# A minibinder against the strands and loops of BcsS

A proline sits on a loop of the cellulose biosynthesis protein BcsS from Limimaricola, at one end of a patch of nonpolar side chains. A 64-residue minibinder lays its first helix across this patch, while its second helix reaches a positively charged rim. Every structure and outcome here comes from computational prediction, not from measurement.

The target sequence: MLRTLRRTALSLLLGCGLAPFAAHADGEYLQFDLGPKDSTAVVSFERSGVSAGALWSRYTDGGAVAFSLTGSRQVTPWGRPVTLRLGPTLRFDDGASIGAKLVAESYTSTGWGGVFAIGEINSIDWSYFSMLEATHQSSGLGLALVLTGDDTGYAEQSLVASKRLGRSDWRLRMGYGFDAREIFVGAALNTF

The starting binder: SMSEANKKLVRAYLRVLQKIAAKDKKMTLKEMEEKGKDNPELQAMLAFAEGDYAFADKMLKELD

Here is the predicted structure of the unmutated complex.
């Protein structure tokens, strides 16, 4: 059996962990990305410390739909607030897989904007996702480094630039996957 | 050395950015008419909108 090693960063982008932590408010996150051969959609929302997420991805050799339901709480190690999320995950591709994921995220406001950091581990394929993003408030520009991969031999490093659209909660996205050497473009909505 | 598929995506992104920058400029100028041209926040927003438009225009020409 041949194992496909040509998954892209678009196929493994996370949804529910990308929301800013500036307030423990309820909110929604949507993301749509288009690459030359791949597309990804992410939807998540949080109500009262419970987050539900869905991810849909298509790529050359297939696709997947994934779901998660996580509970969150804030901890303050070393005096820095960190939000932890834990809960079950479900993935449908050639078959069905059940797992759990653990997320740690932190947001720091600065005088010029903010810095967001997130890490996630999912027991399905022992996949991981991490991102460090800086946003500049007055220009609306953002820049993120994304690391993702799993135990099937897939790994990707991406740089993502984004731009706030006017004064809305929408951002226009452009990224580059260094391992796949592919560009993607997209949009995201963050109401948190 | 960028592939034609990647160039197509970048052109689409730049065209959307340019259109939105033009809209942002128009709306910022309208707000300046209402709140005064001396508002430093509005002046900065206008400068960014004009910069975004010019950047998108330059990059689109370089991709052709």

Each round mutates the binder and compares the result with the running best, initially this starting design.

## The charged rim and the central strands

Let's talk about D52L. The binder's D52, on helix 2, forms a salt bridge with target K163. Leucine here is predicted to hurt binding, and the variant cannot be placed reliably on the target. Losing the charge pair is the likely cause.

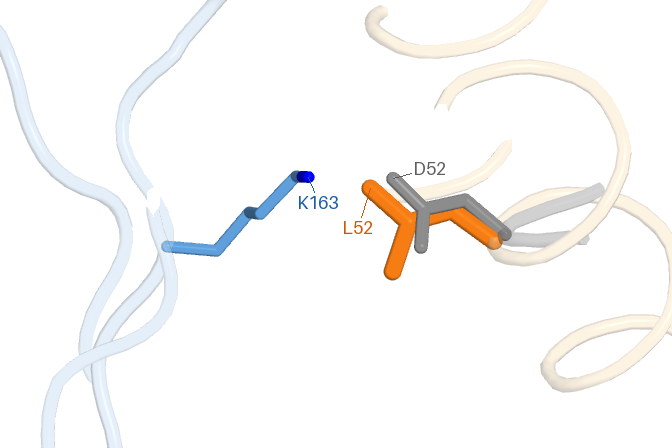
D52L is overlaid on the earlier pose beside target K163, with the old side chain gray, the new one orange and the target blue. Dashes in these pictures mark polar contacts in a single prediction; only those that persist from model to model count as bonds in the text.

Round two pairs Y13L with D24Q. Binder Y13 rests on target L172, R173, M174 and V185, while D24 only grazes target G166. The predicted effect on binding is unfavorable, with no dependable pose. Leucine may cover the strands less well than a ring, though either mutation could be responsible.

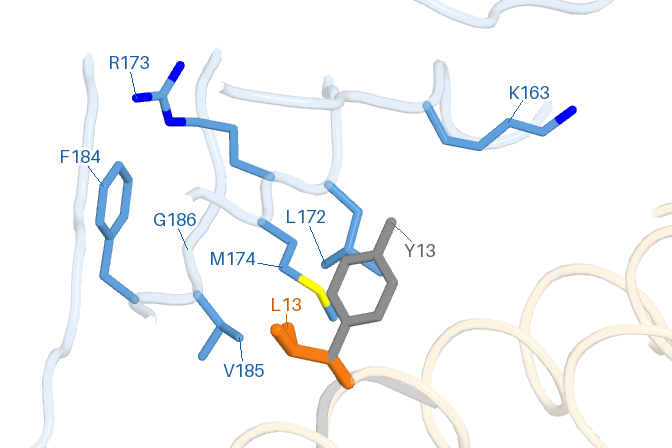
Y13L is overlaid on the earlier pose near target L172, R173, M174 and V185.

## Helix 1 and the flanking loops

L9F enlarges a binder leucine that lies against target G35, P36, I183 and V185. Introducing it decreases predicted affinity and leaves the binder's placement uncertain. The rigid ring may fit awkwardly by the proline loop without offering anything in return.

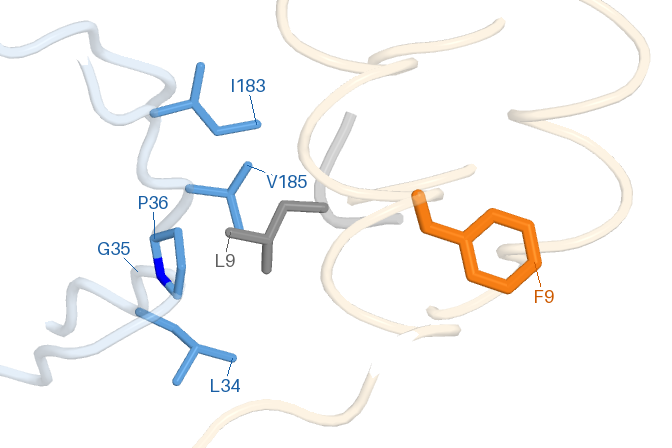
L9F is shown with target L34, G35, P36, I183 and V185.

Next door, binder V10 contacts target M174 and I183. Once V10D is introduced, the modelled interaction weakens and no clear pose emerges. A carboxylate is costly to pull out of water, and these nonpolar neighbors probably cannot compensate.

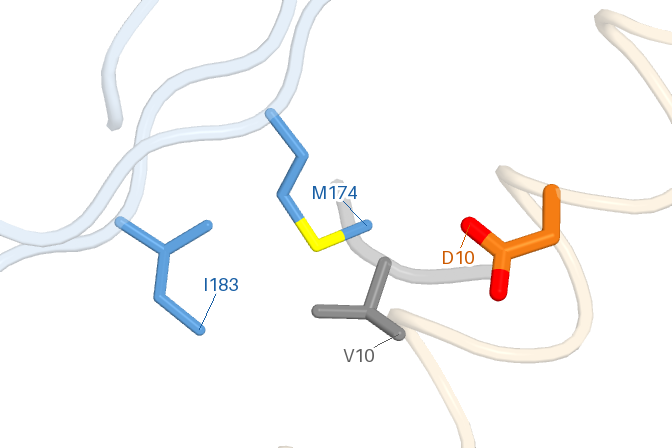
V10D is overlaid on the earlier pose beside target M174 and I183.

D24Y puts a large ring where the binder's aspartate just brushes target G166. All told, this variant is expected to bind more weakly. It has no trustworthy pose, and the faint original contact does not explain the loss.

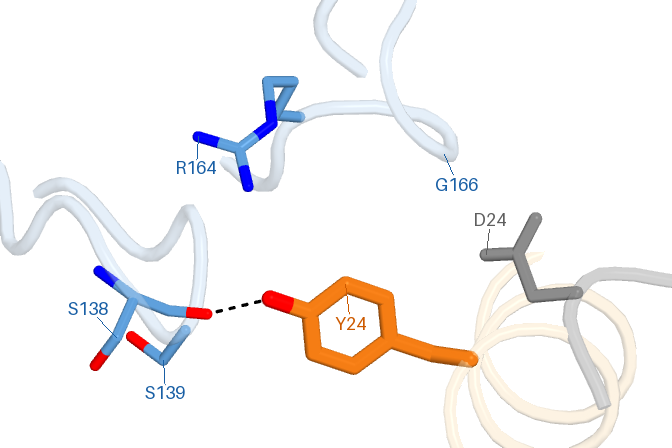
D24Y is shown with target S138, S139, R164 and G166.

Now consider A5S, which adds a hydroxyl to the binder alanine resting on target P36. Predicted binding hardly changes, so the starting design remains the running best. Serine only skims the proline, suggesting that this contact tolerates some loosening.

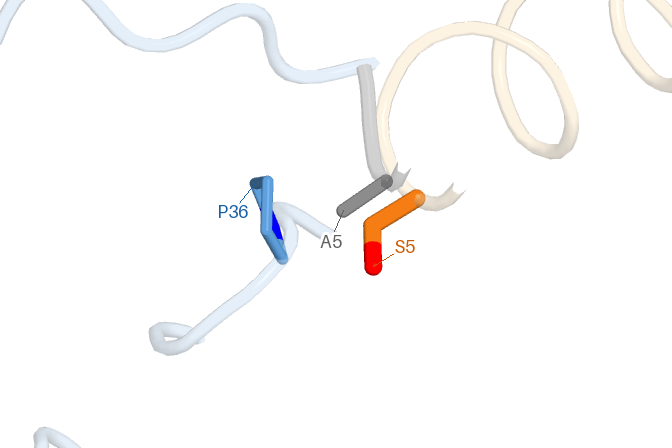
A5S is shown beside target P36.

Round seven tries L9Y, again replacing the leucine that meets target G35, P36, I183 and V185. The computed effect on binding is favorable, and the variant becomes the running best. Y9 lies against target L34, G35, P36 and V185 and hydrogen bonds to the G35 backbone, while binder Y13 loses touch with V185. Since phenylalanine fares worse than leucine, the hydroxyl probably makes the ring worthwhile.

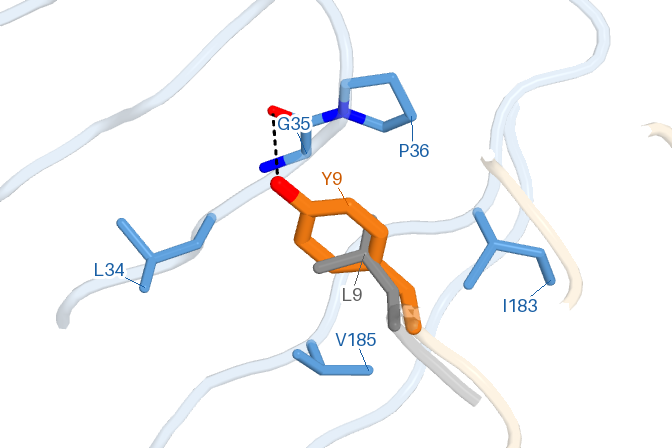
L9Y is shown with target L34, G35, P36, I183 and V185.

## The face and edge of the strands

Y13F removes the hydroxyl from the binder ring covering target L172, R173 and M174. Introducing it increases predicted affinity, and it is carried forward. F13 touches the same residues, so contacts alone do not explain the gain. Perhaps a hydroxyl here is partly buried without a good partner.

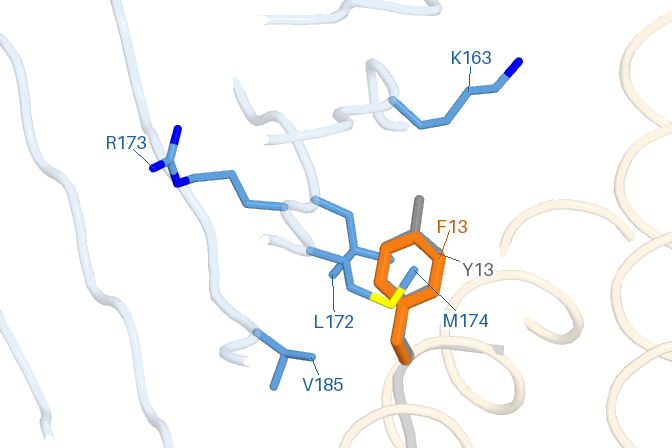
Y13F is shown with target K163, L172, R173, M174 and V185.

Round nine combines N6V and F48N. In the running best, N6 contacts target E182 and I183 and hydrogen bonds to the backbone of R181 and I183, while binder F48 leans on target S138 and S139. Once both mutations are introduced, the modelled interaction weakens sharply. No reliable pose remains, and this round alone cannot divide the blame.

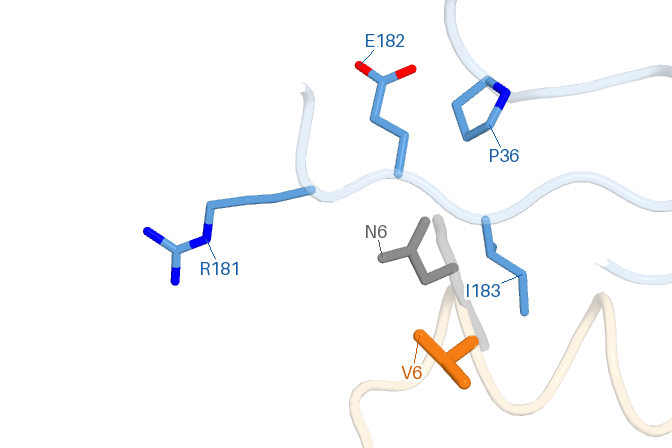
N6V, from the double mutant, is shown with target P36, R181, E182 and I183.

N6V then comes alone, replacing the amide bonded to target R181 and I183 while leaving binder F48 in place. All told, the variant is predicted to bind far more weakly, again without a settled pose. This mutation is therefore enough for a large loss, probably because valine's side chain cannot hydrogen bond.

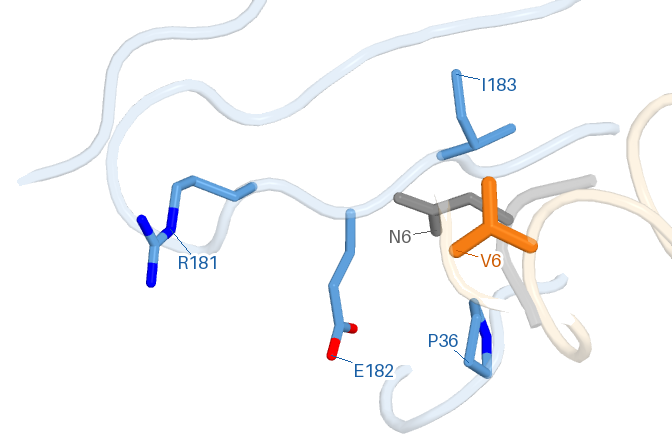
N6V is overlaid on the earlier pose near target P36, R181, E182 and I183.

## The loops and the lysine

Let's turn to I20D, which puts a charge where the binder's isoleucine touches target L165. It is predicted to help binding and joins the running best. D20 keeps the L165 contact and adds a hydrogen bond to the backbone of target G166. That polar partner may be why aspartate suits this position better than position 10.

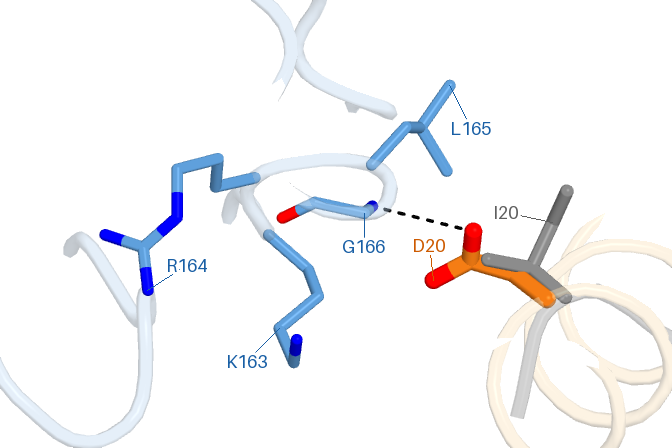
I20D is shown with target K163, R164, L165 and G166.

Round twelve brings Y9I and M45Q. Binder Y9 now contacts target L34, G35, P36, I183 and V185 and retains its hydrogen bond, while binder M45 lies against target R167. The predicted effect on binding is strongly unfavorable, and the pose is uncertain. Losing the tyrosine's hold on the loop is a plausible cause, but M45Q could also contribute.

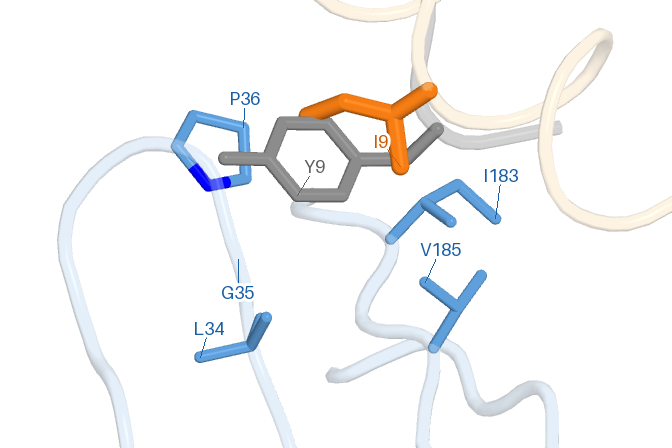
Y9I is overlaid on the earlier pose near target L34, G35, P36, I183 and V185.

L17Y and F48L arrive together. Binder L17 only grazes target K163 and L172, and F48 rests on target S138 and S139. Introducing the pair increases computed affinity, and both are kept. Y17 settles against K163, while L48 scarcely reaches S138. A ring along the lysine's side chain could explain the gain, though neither mutation is tested alone.

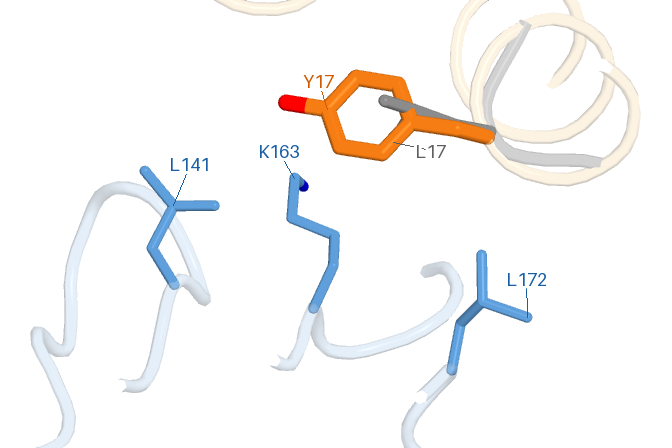
L17Y is shown with target L141, K163 and L172.

## Along the target's backbone

N6D swaps the binder amide bonded to target R181 and I183 for a similarly shaped carboxylate. Once it is introduced, the predicted interaction weakens. D6 still touches I183 but loses the hydrogen bonds and the E182 contact, and binder Y9 also parts from I183. Asparagine can both donate and accept hydrogen bonds, whereas aspartate only accepts, which likely matches this backbone less well.

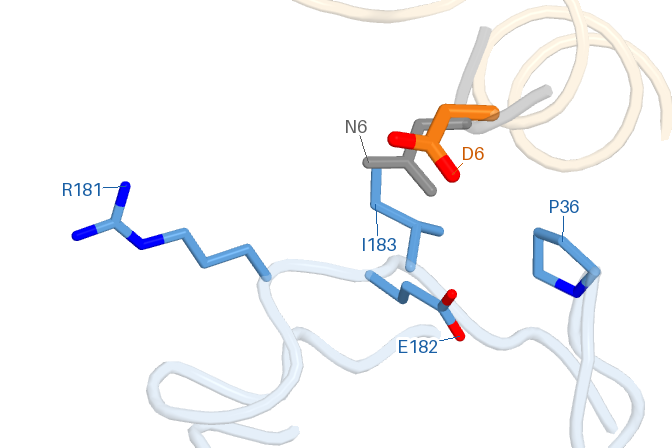
N6D is shown with target P36, R181, E182 and I183.

N6S and D20S shorten binder side chains that bond to the target's backbone, the first at R181 and I183, the second at G166. All told, the variant is expected to bind far more weakly. S6 merely brushes target P36, while S20 keeps the G166 bond but no longer rests on L165. Binder Y17 gains contact with target L172, and Y9 loses target I183. Serine may be too short to stand in for N6, although the two mutations' effects are not separated.

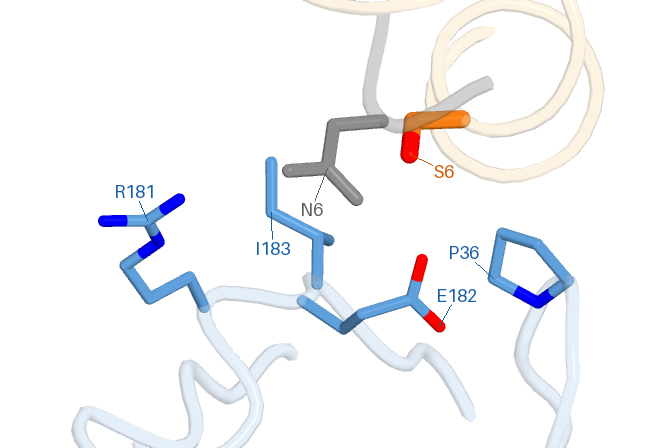
N6S is shown with target P36, R181, E182 and I183.

Let's look at Y9I on its own, which replaces the ring spanning the target's proline loop, I183 and V185. It is predicted to hurt binding badly, even with binder M45 intact, and yields no convincing pose. Isoleucine has neither tyrosine's reach nor its hydroxyl, so it probably cannot hold the G35 backbone.

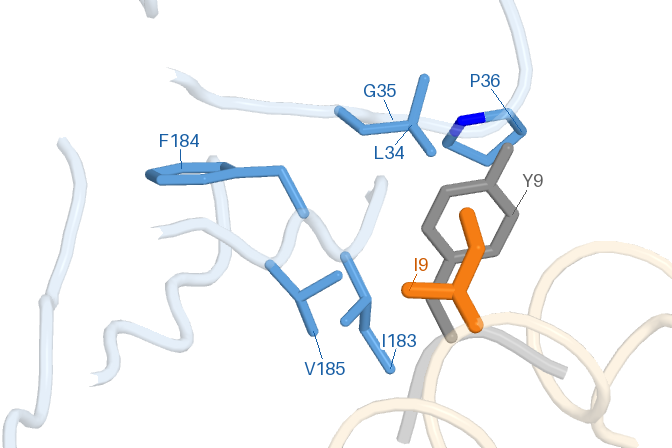
Y9I is shown with target L34, G35, P36, I183, F184 and V185.

## What BcsS wants from a binder

The best design overall carries L9Y, Y13F, L17Y, I20D and F48L, and is predicted to bind far better than the start.

Its sequence: SMSEANKKYVRAFLRVYQKDAAKDKKMTLKEMEEKGKDNPELQAMLALAEGDYAFADKMLKELD

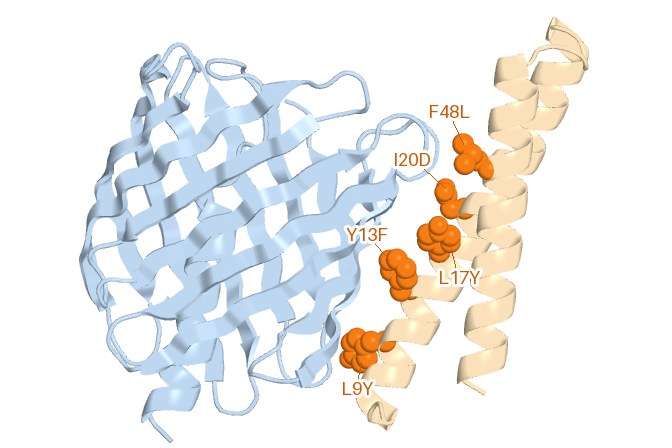
The final complex shows the target in pale blue, the binder in pale orange, and side chains that differ from the start as orange spheres.

The predictions favor a helix with a nonpolar center flanked by hydrogen bonds to the target's backbone. Those bonds come from asparagine at binder position 6 to target R181 and I183, tyrosine at 9 to target G35, and aspartate at 20 to target G166. Between them, binder V10, F13 and V16 cover the strand surface around target L172, M174 and I183, with phenylalanine preferred over tyrosine at 13.

At the rim, the favored design keeps salt bridges from binder D52 to target K163 and from the untested binder E31 to target R167. Binder Y17 and L48 are supported only as a pair, and position 5 accepts alanine or serine.

The predictions argue against valine or aspartate at binder position 6, isoleucine or phenylalanine at 9, aspartate at 10, tyrosine at 24 and leucine at 52. Across this site, they tend to reward polar groups that find a matching partner and to favor plain nonpolar side chains over the center of the strands.